The target is an FeS cluster biogenesis domain-containing protein from Kyrpidia.

Target sequence (residues cited without a prefix): MTVSPEARRYILDLARAEERPWHGVRLQVIPGCGGLRFILSLDDPRPGDTEITASELTILADPFSATFLDELVVDYSAEEDDLTFRHPDSFGSSC

Starting antibody Fv (heavy chain H: and light chain L:, each numbered sequentially): VH: QVQLQESGGDLVKPGGSLRLSCAASGFTLRYFSMNWVRQAPGKGLEWLSSINRMGTAINYADSVKGRFTISRDNAKNSLYLQMNSLRAEDTAVYYCARFRFGRNTDSVDAYWGQGTLVTVSS VL: QSALTQPPSASGSPGQSVTISCTGTSSGGVDFNFISWYQQHPGKAPKLMIYEVSKRPSGVPDRFSGSKSGNTASLTVSGLQAEDEADYFCSSKGPGRRFVFGGGTKLTVL

Co-folded model of the target and the binder:
Amino acid sequence: MTVSPEARRYILDLARAEERPWHGVRLQVIPGCGGLRFILSLDDPRPGDTEITASELTILADPFSATFLDELVVDYSAEEDDLTFRHPDSFGSSC
Amino acid sequence: QVQLQESGGDLVKPGGSLRLSCAASGFTLRYFSMNWVRQAPGKGLEWLSSINRMGTAINYADSVKGRFTISRDNAKNSLYLQMNSLRAEDTAVYYCARFRFGRNTDSVDAYWGQGTLVTVSS
Amino acid sequence: QSALTQPPSASGSPGQSVTISCTGTSSGGVDFNFISWYQQHPGKAPKLMIYEVSKRPSGVPDRFSGSKSGNTASLTVSGLQAEDEADYFCSSKGPGRRFVFGGGTKLTVL
């Protein structure tokens, strides 16, 4: 899993804006338009989680979502003010 | 509590200028993209402009591009709209708004101020 | 350029259901997976009722529901109450944090 410096900064700013305790960053993979959708949230460990470290962030994922971590690239778009995700098994399409 | 308070709405003549302010309280403005939206009397909502957290990405609706300038002062927790070359069709209630509609995060909210009235009339 | 089209009015009796449509155009840059709905009472700021087509923010009653079919999103208000009489706007987030609003629907409770 690769997290760019800009994505790491955005995630930390999101955590500061929430002003609540958290232990990690949850990655969730769900069905989306044209393939997979990646959702990032602040969370605590849950039973059965895979836990990894990427760019000094603790990453949490359920067993299904964890299968995508190795090849996942997380970046940031200033224009969208949002995270971007790239994965070999994910492809964009117009809906 | 998240609150946004607009100020600076007034009666101005066509061709005039006006500066709107939006004071944020209950949150740190620095962490959020901000927006201006207007509503003409008896009409719908029109998005005007957005500015990202760092002020590095700014967008305008075509109706105001070149006449209006959005800016922010994160140290004062405030958002601004400089309006130049005002026209009668700019008459509206002006709202500042914090929109967070992440496609790839679960953080979603929308906060609006109460609005400030701008009237452009001879 | 109204990229989102709503009927100008809708009405229903107390206790009934009403559905308000929001139809986009292919040229508008609208993402129909990320449609939001706002309620606005006279003299008040809009309030977010629905986001991401069908999701409700905390504190919004479950009698407000959203759906989508093709390029048309729908807001359904069931169990109509007098306080539901308001203007309703759909909205979408376009590229580059550009937002688009529908023209609005005035809901009358008879």

All structures and outcomes here come from prediction, not from measurement.

## Step 1: H:57, H:99 and L:96

The H:p.Ala57Ser + H:p.Phe99Leu + L:p.Gly96Asn variant is expected to bind less avidly than the starting design, which remains the parent sequence. H:Ser57 adds a hydrogen bond to Glu79, L:Asn96 keeps the backbone bond to Glu80, and H:99 makes no lasting contact either way. The decline may reflect packing lost elsewhere, between H:Tyr31 and Ala17 and between L:Phe34 and Arg37.

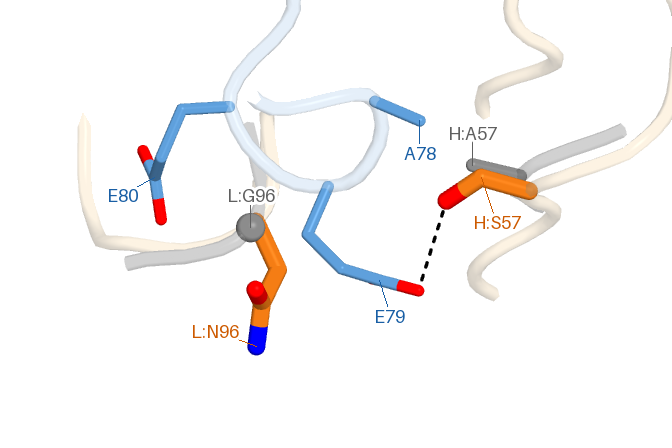
L:p.Gly96Asn and H:p.Ala57Ser beside Ala78, Glu79 and Glu80, with old side chains gray, new ones orange and target residues blue. These views use one predicted model apiece and draw its polar contacts as dashes; a bond that most other predictions lack is treated as absent in the text.

## Step 2: H:31, H:104 and H:107

With H:p.Tyr31Gly + H:p.Asn104Glu + H:p.Ser107Thr, the predicted hold on the target is far looser. No reliable binding mode emerges. In the parent sequence, H:Tyr31 rests against helical Asp13, Arg16 and Ala17, while H:Asn104 hydrogen-bonds to Phe38, Leu40 and Asp82. Removing the ring and placing an acid near Asp82 could each be costly.

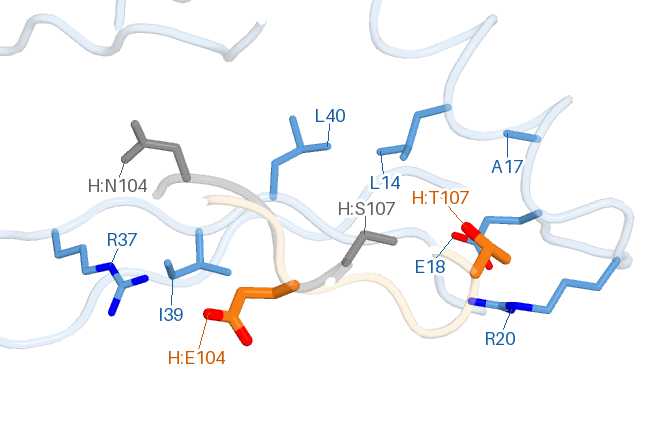
H:p.Asn104Glu and H:p.Ser107Thr laid onto the earlier pose, near Leu14, Glu18, Arg37 and Leu40.

## Step 3: H:28, H:102 and H:106

In silico, H:p.Thr28Ile + H:p.Gly102Pro + H:p.Asp106Asn should leave affinity about the same. H:28 has no stable contact, and H:102 only grazes Arg37 and Asp82. H:Asn106 loosens the packing on Ser41, perhaps offset by H:Thr105 reaching Leu14. The parent sequence is kept.

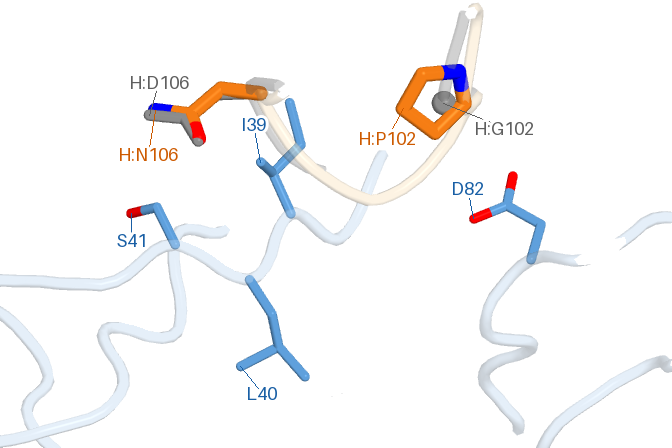
H:p.Asp106Asn and H:p.Gly102Pro near Ile39, Leu40, Ser41 and Asp82.

## Step 4: H:31, H:33 and H:105

H:p.Tyr31Phe + H:p.Ser33Thr + H:p.Thr105Ser, compared with the parent sequence, is predicted to reduce affinity sharply. The model cannot place this variant with confidence. Though conservative, the mutations alter three contacting residues: H:Tyr31 on the helix, H:Ser33 bonded to Asp81 and H:Thr105 against Leu83.

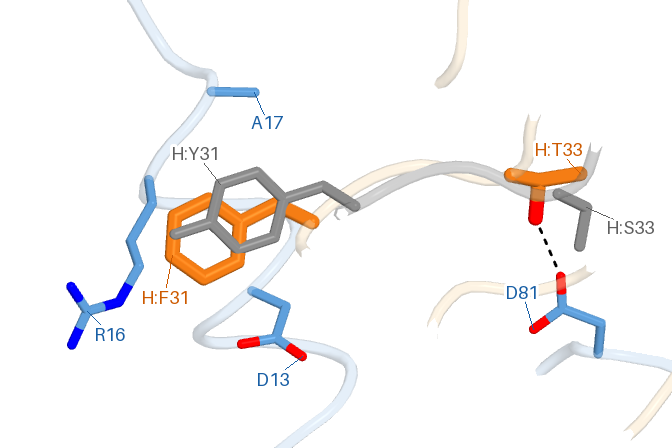
H:p.Tyr31Phe and H:p.Ser33Thr with Asp13, Arg16, Ala17 and Asp81.

## Step 5: H:30, H:107 and L:97

The H:p.Arg30Gly + H:p.Ser107Asp + L:p.Arg97Lys variant is expected to bind far less avidly than the parent sequence. Its placement is uncertain. Glycine removes a positive charge near Arg9 and Arg16, but aspartate at H:107 may be repelled by Glu18. Lysine may also fail to reproduce the hold of L:Arg97 on Glu79, Glu80 and Asp81.

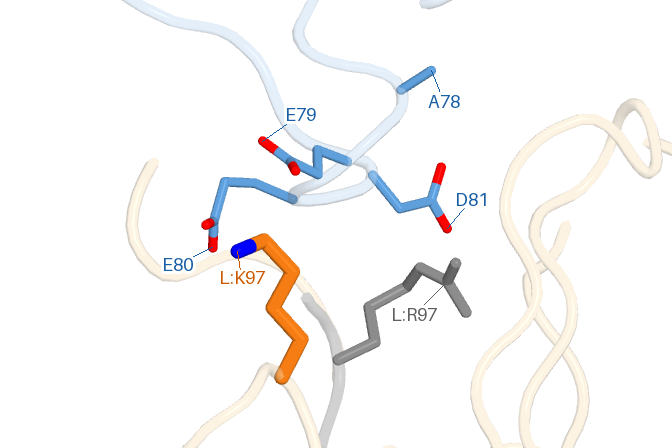
L:p.Arg97Lys beside Ala78, Glu79, Glu80 and Asp81.

## Step 6: H:31, H:56 and L:96

After H:p.Tyr31Lys + H:p.Thr56Arg + L:p.Gly96Leu, the modelled grip is much looser. Again, no dependable complex forms. Lysine replaces the helix-packing ring with a positive charge near Arg16, a plausible liability, while the other mutations add bulk beside Ala78 and Glu80.

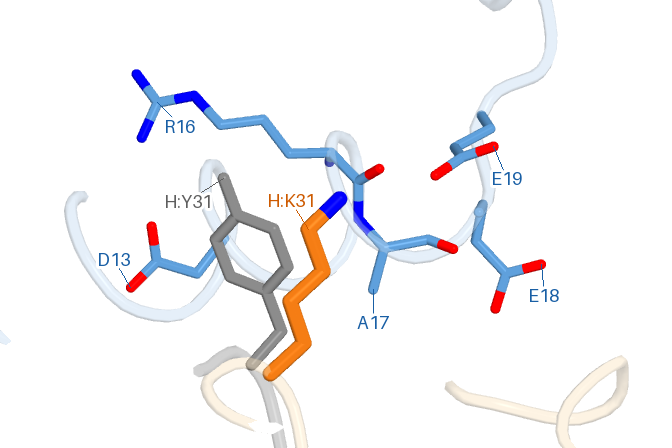
H:p.Tyr31Lys laid onto the earlier pose, with Asp13, Arg16 and Ala17.

## Step 7: H:57, L:96 and L:97

In silico, H:p.Ala57Ser + L:p.Gly96Asn + L:p.Arg97Asn should raise affinity, and the variant becomes the parent sequence. The contacts do not explain the gain. H:Ser57 only brushes Ala78 and Glu79, L:Asn96 keeps the backbone bond to Glu80, and L:Asn97 gives up the arginine's bond to Glu79 and its packing on Glu80 and Asp81.

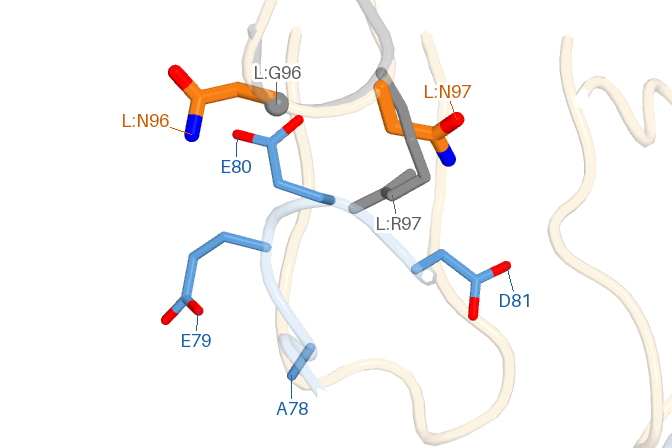
L:p.Arg97Asn and L:p.Gly96Asn near Glu79, Glu80 and Asp81.

## Step 8: H:99, H:107 and L:94

H:p.Phe99Leu + H:p.Ser107Leu + L:p.Gly94Leu, compared with the parent sequence, is predicted to enhance affinity, and all three mutations are carried forward. Where serine hardly reached, H:Leu107 in CDR-H3 packs against helical Leu14 and Glu18, and neighbouring H:Asp106 gains a backbone bond with Leu40. The other two leucines add no contacts. Hydrophobic packing on Leu14 is a plausible contributor, though it is not tested alone.

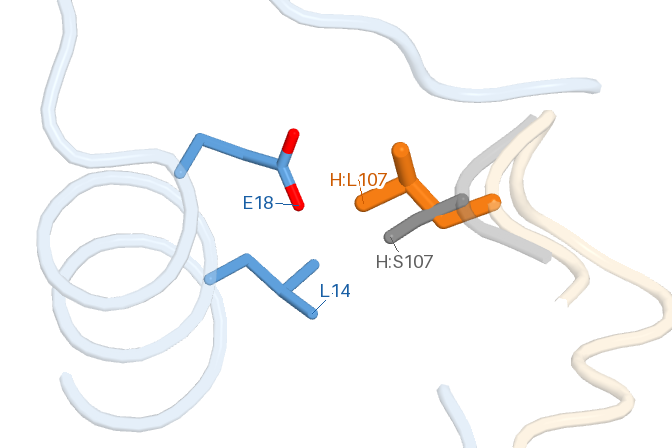
H:p.Ser107Leu with Leu14 and Glu18.

## Step 9: H:102 and H:104

The H:p.Gly102Thr + H:p.Asn104Arg variant is predicted to bind more avidly than the parent sequence, and replaces it. H:Thr102 hydrogen-bonds to Asp82, which glycine merely skirted. H:Arg104 keeps the backbone pairing with Leu40 and the packing on Leu83 and Phe85, adds packing on Asp82, and trades a bond to the Leu83 backbone for one to that of Ser94. Its long stem and polar tip seem suited to this partly hydrophobic strand surface, although either mutation could drive the gain.

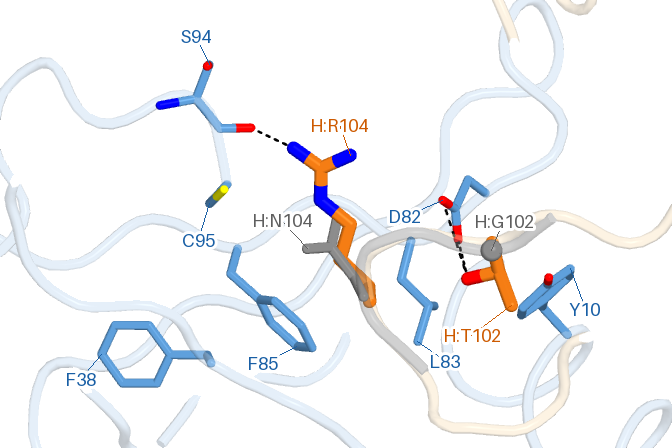
H:p.Asn104Arg and H:p.Gly102Thr with Asp82, Leu83, Phe85 and Ser94.

## Step 10: H:33, H:54 and H:105

With H:p.Ser33Pro + H:p.Met54Ser + H:p.Thr105Ile, the expected hold is far looser. Proline lacks the hydroxyl that bonded to Asp81, H:Ser54 loses a faint contact with Tyr76, and H:Ile105 shifts from Leu40 to Tyr10 and Leu83. The salt bridge from H:Arg100 to Glu18 and the backbone bond from H:Arg103 to Arg37 also vanish, suggesting a displaced CDR-H3.

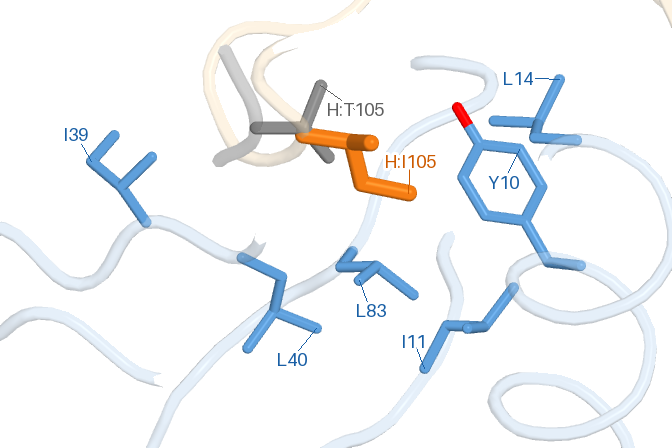
H:p.Thr105Ile among Tyr10, Leu14, Leu40 and Leu83.

## Step 11: H:57 and H:104

In silico, H:p.Ser57Met + H:p.Arg104His should lower affinity. Histidine retains Leu40, Leu83 and Phe85 and bonds to the Phe38 backbone, but loses Asp82 and Ser94, perhaps because it is shorter. H:Met57 packs on Ala78, while H:Asn52 loses its bond to that residue and its contact with Asp81.

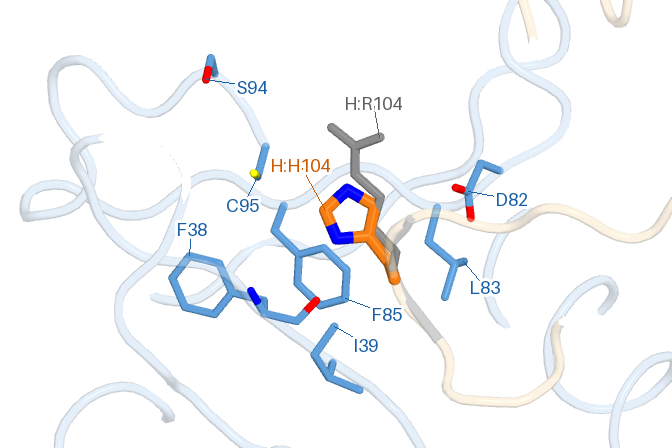
H:p.Arg104His with Phe38, Asp82, Leu83, Phe85 and Ser94.

## Step 12: H:56, H:103 and L:33

H:p.Thr56Arg + H:p.Arg103Asn + L:p.Asn33Tyr, compared with the parent sequence, is predicted to reduce affinity greatly. H:Arg56 finds no steady partner, and H:Asn103 loses the backbone bond to Arg37. L:Tyr33 packs on Gly32 and Cys33, and the light chain gains salt bridges to Arg37 and Asp82. These apparently cannot compensate for CDR-H3 losing contacts with Glu18, Leu40 and Ser41.

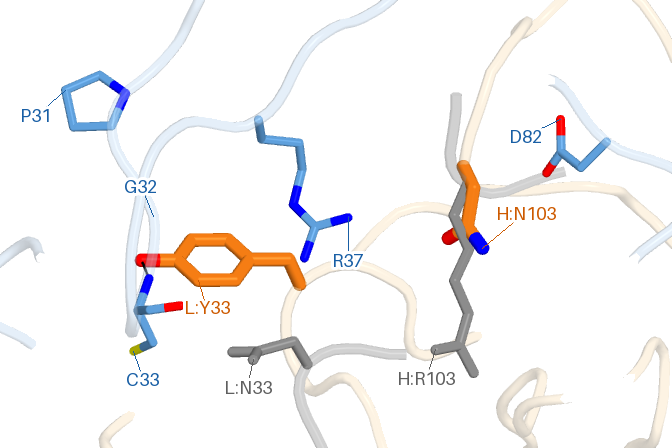
H:p.Arg103Asn and L:p.Asn33Tyr near Gly32, Cys33, Arg37 and Asp82.

## Step 13: H:104 and L:94

The H:p.Arg104Trp + L:p.Leu94Ser variant is expected to bind much less avidly than the parent sequence. L:94 stays marginal to Glu80, but tryptophan abandons Asp82, Leu83, Phe85 and Ser94 for Ile11, Leu14, Leu40 and Leu42. The backbone pairing with Leu40 breaks, and H:Asp106 approaches the like-charged Glu18. The bulky ring seems to gain hydrophobic contacts at the cost of the loop's alignment.

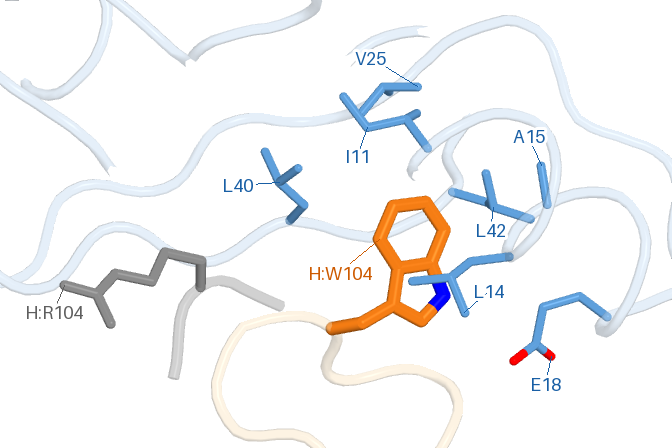
H:p.Arg104Trp with Ile11, Leu14, Leu40 and Leu42, the old binder laid onto the new pose.

## Step 14: H:31 and L:95

After H:p.Tyr31Ile + L:p.Pro95Thr, the computed grip is far looser. Isoleucine keeps Asp13 but loses Arg16 and Ala17, suggesting that it cannot cover the helix as tyrosine does. The H:Arg100 bridge to Glu18 also goes. L:95 still only grazes Glu80, although removing proline could alter CDR-L3.

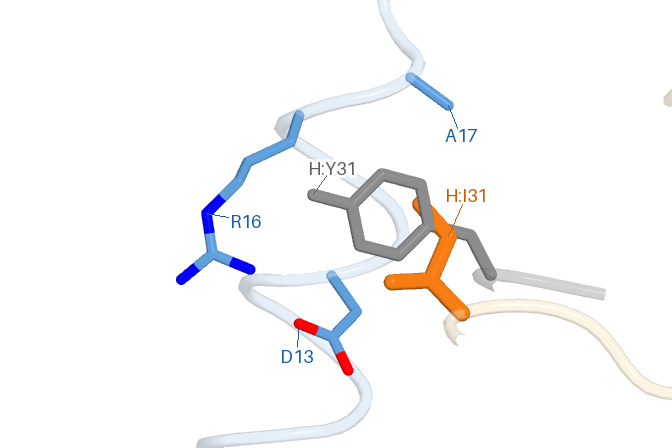
H:p.Tyr31Ile with Asp13, Arg16 and Ala17.

## Step 15: H:32, H:105 and L:97

In silico, H:p.Phe32Tyr + H:p.Thr105Ile + L:p.Asn97Tyr should lower affinity substantially. L:Tyr97 gains packing on Asp81, but H:Tyr32 and H:Tyr31 both lose theirs on Ala17. As in step 10, H:Ile105 leaves Leu40 for Tyr10 and Leu83, hinting that the larger side chain fits poorly in threonine's place.

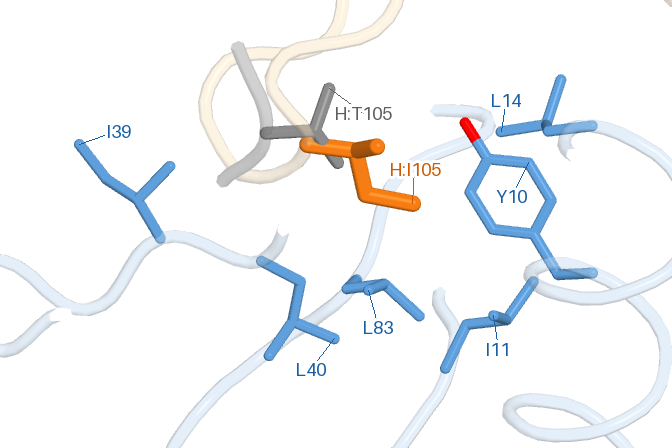
H:p.Thr105Ile with Tyr10, Leu40 and Leu83.

## Step 16: H:52, H:104 and L:95

H:p.Asn52Ser + H:p.Arg104Asn + L:p.Pro95Glu, compared with the parent sequence, is predicted to reduce affinity. Restored H:Asn104 holds Leu40, Asp82, Leu83 and Phe85 but misses Ser94. H:Ser52 loses the bond to Ala78, and L:Glu95 remains peripheral. The H:Arg53 bridge to Asp81 and the H:Thr102 bond to Asp82 also break, so a thinner polar network may be responsible.

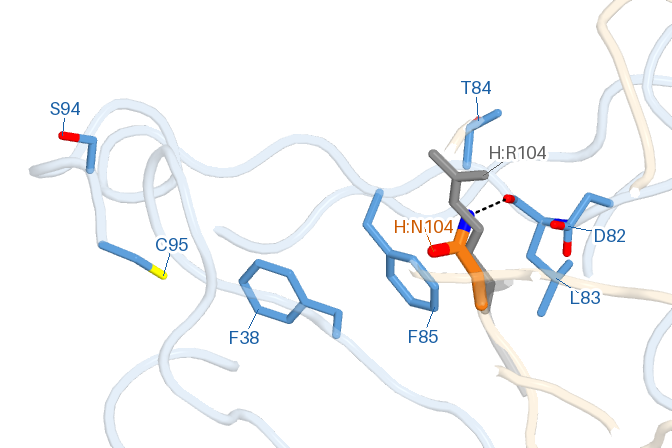
H:p.Arg104Asn with Asp82, Leu83, Phe85 and Ser94.

## Step 17: H:31, H:106 and L:94

The H:p.Tyr31Lys + H:p.Asp106Thr + L:p.Leu94Ile variant is predicted to bind far less avidly than the parent sequence. Like isoleucine, H:Lys31 packs only on Asp13, again suggesting poor coverage of the helix. H:Thr106 eases off Ser41, and L:Ile94 adds nothing. CDR-H3 also loses polar links to Glu18, Arg37 and Asp82.

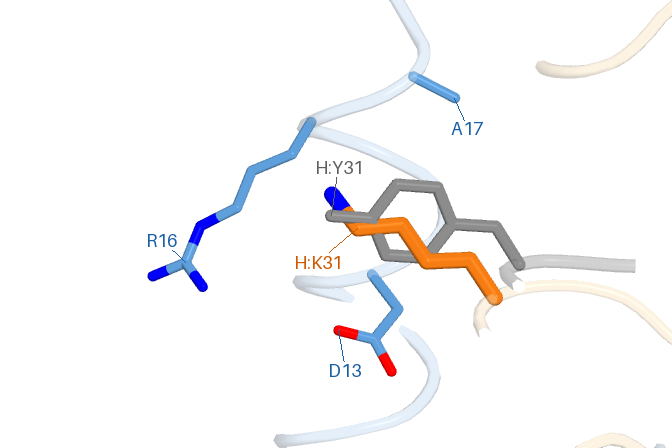
H:p.Tyr31Lys with Asp13, Arg16 and Ala17.

## Step 18: H:53 and H:104

With H:p.Arg53Met + H:p.Arg104Gln, the predicted hold is much looser. Neutral methionine forfeits the salt bridges to Asp13 and Asp81 and the packing on Tyr10, and adjacent H:Asn52 releases Ala78 and Asp81. Glutamine keeps the contacts of H:Arg104 except Ser94, so H:53 is the likelier source of the large decline.

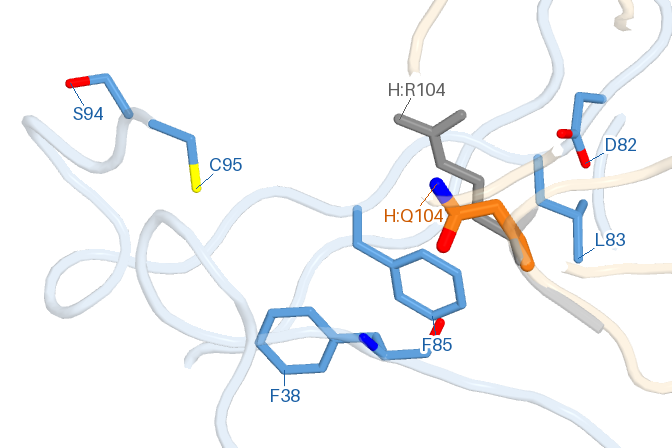
H:p.Arg104Gln with Asp82, Leu83, Phe85 and Ser94.

## The final design and the target's preferences

The best design is that of step 9, which combines the mutations of steps 7, 8 and 9. Its interface is confidently modelled, and it is predicted to bind far more tightly than the starting design.

Final sequence: VH: QVQLQESGGDLVKPGGSLRLSCAASGFTLRYFSMNWVRQAPGKGLEWLSSINRMGTSINYADSVKGRFTISRDNAKNSLYLQMNSLRAEDTAVYYCARLRFTRRTDLVDAYWGQGTLVTVSS VL: QSALTQPPSASGSPGQSVTISCTGTSSGGVDFNFISWYQQHPGKAPKLMIYEVSKRPSGVPDRFSGSKSGNTASLTVSGLQAEDEADYFCSSKLPNNRFVFGGGTKLTVL

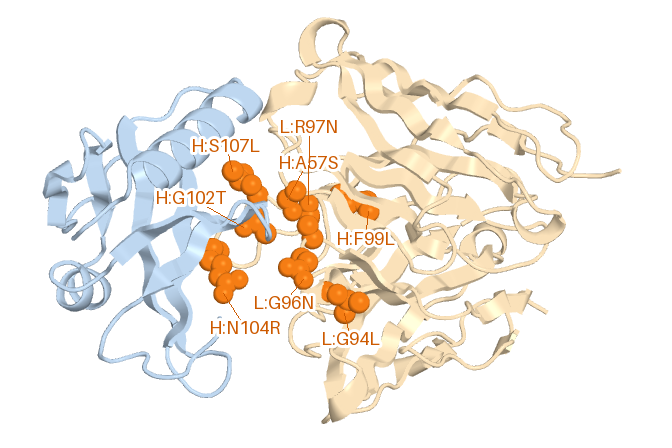
The final complex, with the target pale blue, the binder pale orange and side chains that differ from the start as orange spheres.

Because mutations are always combined, preferences at single positions remain inferences. On the helix, the predictions favor aromatic H:Tyr31 and H:Phe32 over Ala17, hydrophobic H:Leu107 against Leu14, and positive charges at H:53 and H:100 to meet Asp13 and Glu18. Along Ala78 to Asp82, they favor hydrogen-bonding side chains at H:Ser33, H:Asn52 and H:Thr102, with H:Arg53 also bridging to Asp81.

On the strands, they favor a CDR-H3 whose backbone bonds to Arg37 and Leu40. This goes with compact threonine at H:105 and a long, flexible arginine at H:104 that lies across Leu83 and Phe85 and reaches Ser94. In the light chain, L:Phe34 and L:Glu52 flank Arg37, and the L:Asn96 backbone holds Glu80.

The predictions argue against replacing H:Tyr31, neutralizing H:Arg53, introducing acids at H:104 or H:107, and placing tryptophan at H:104 or isoleucine at H:105. New contacts appear to count for little when they displace this network.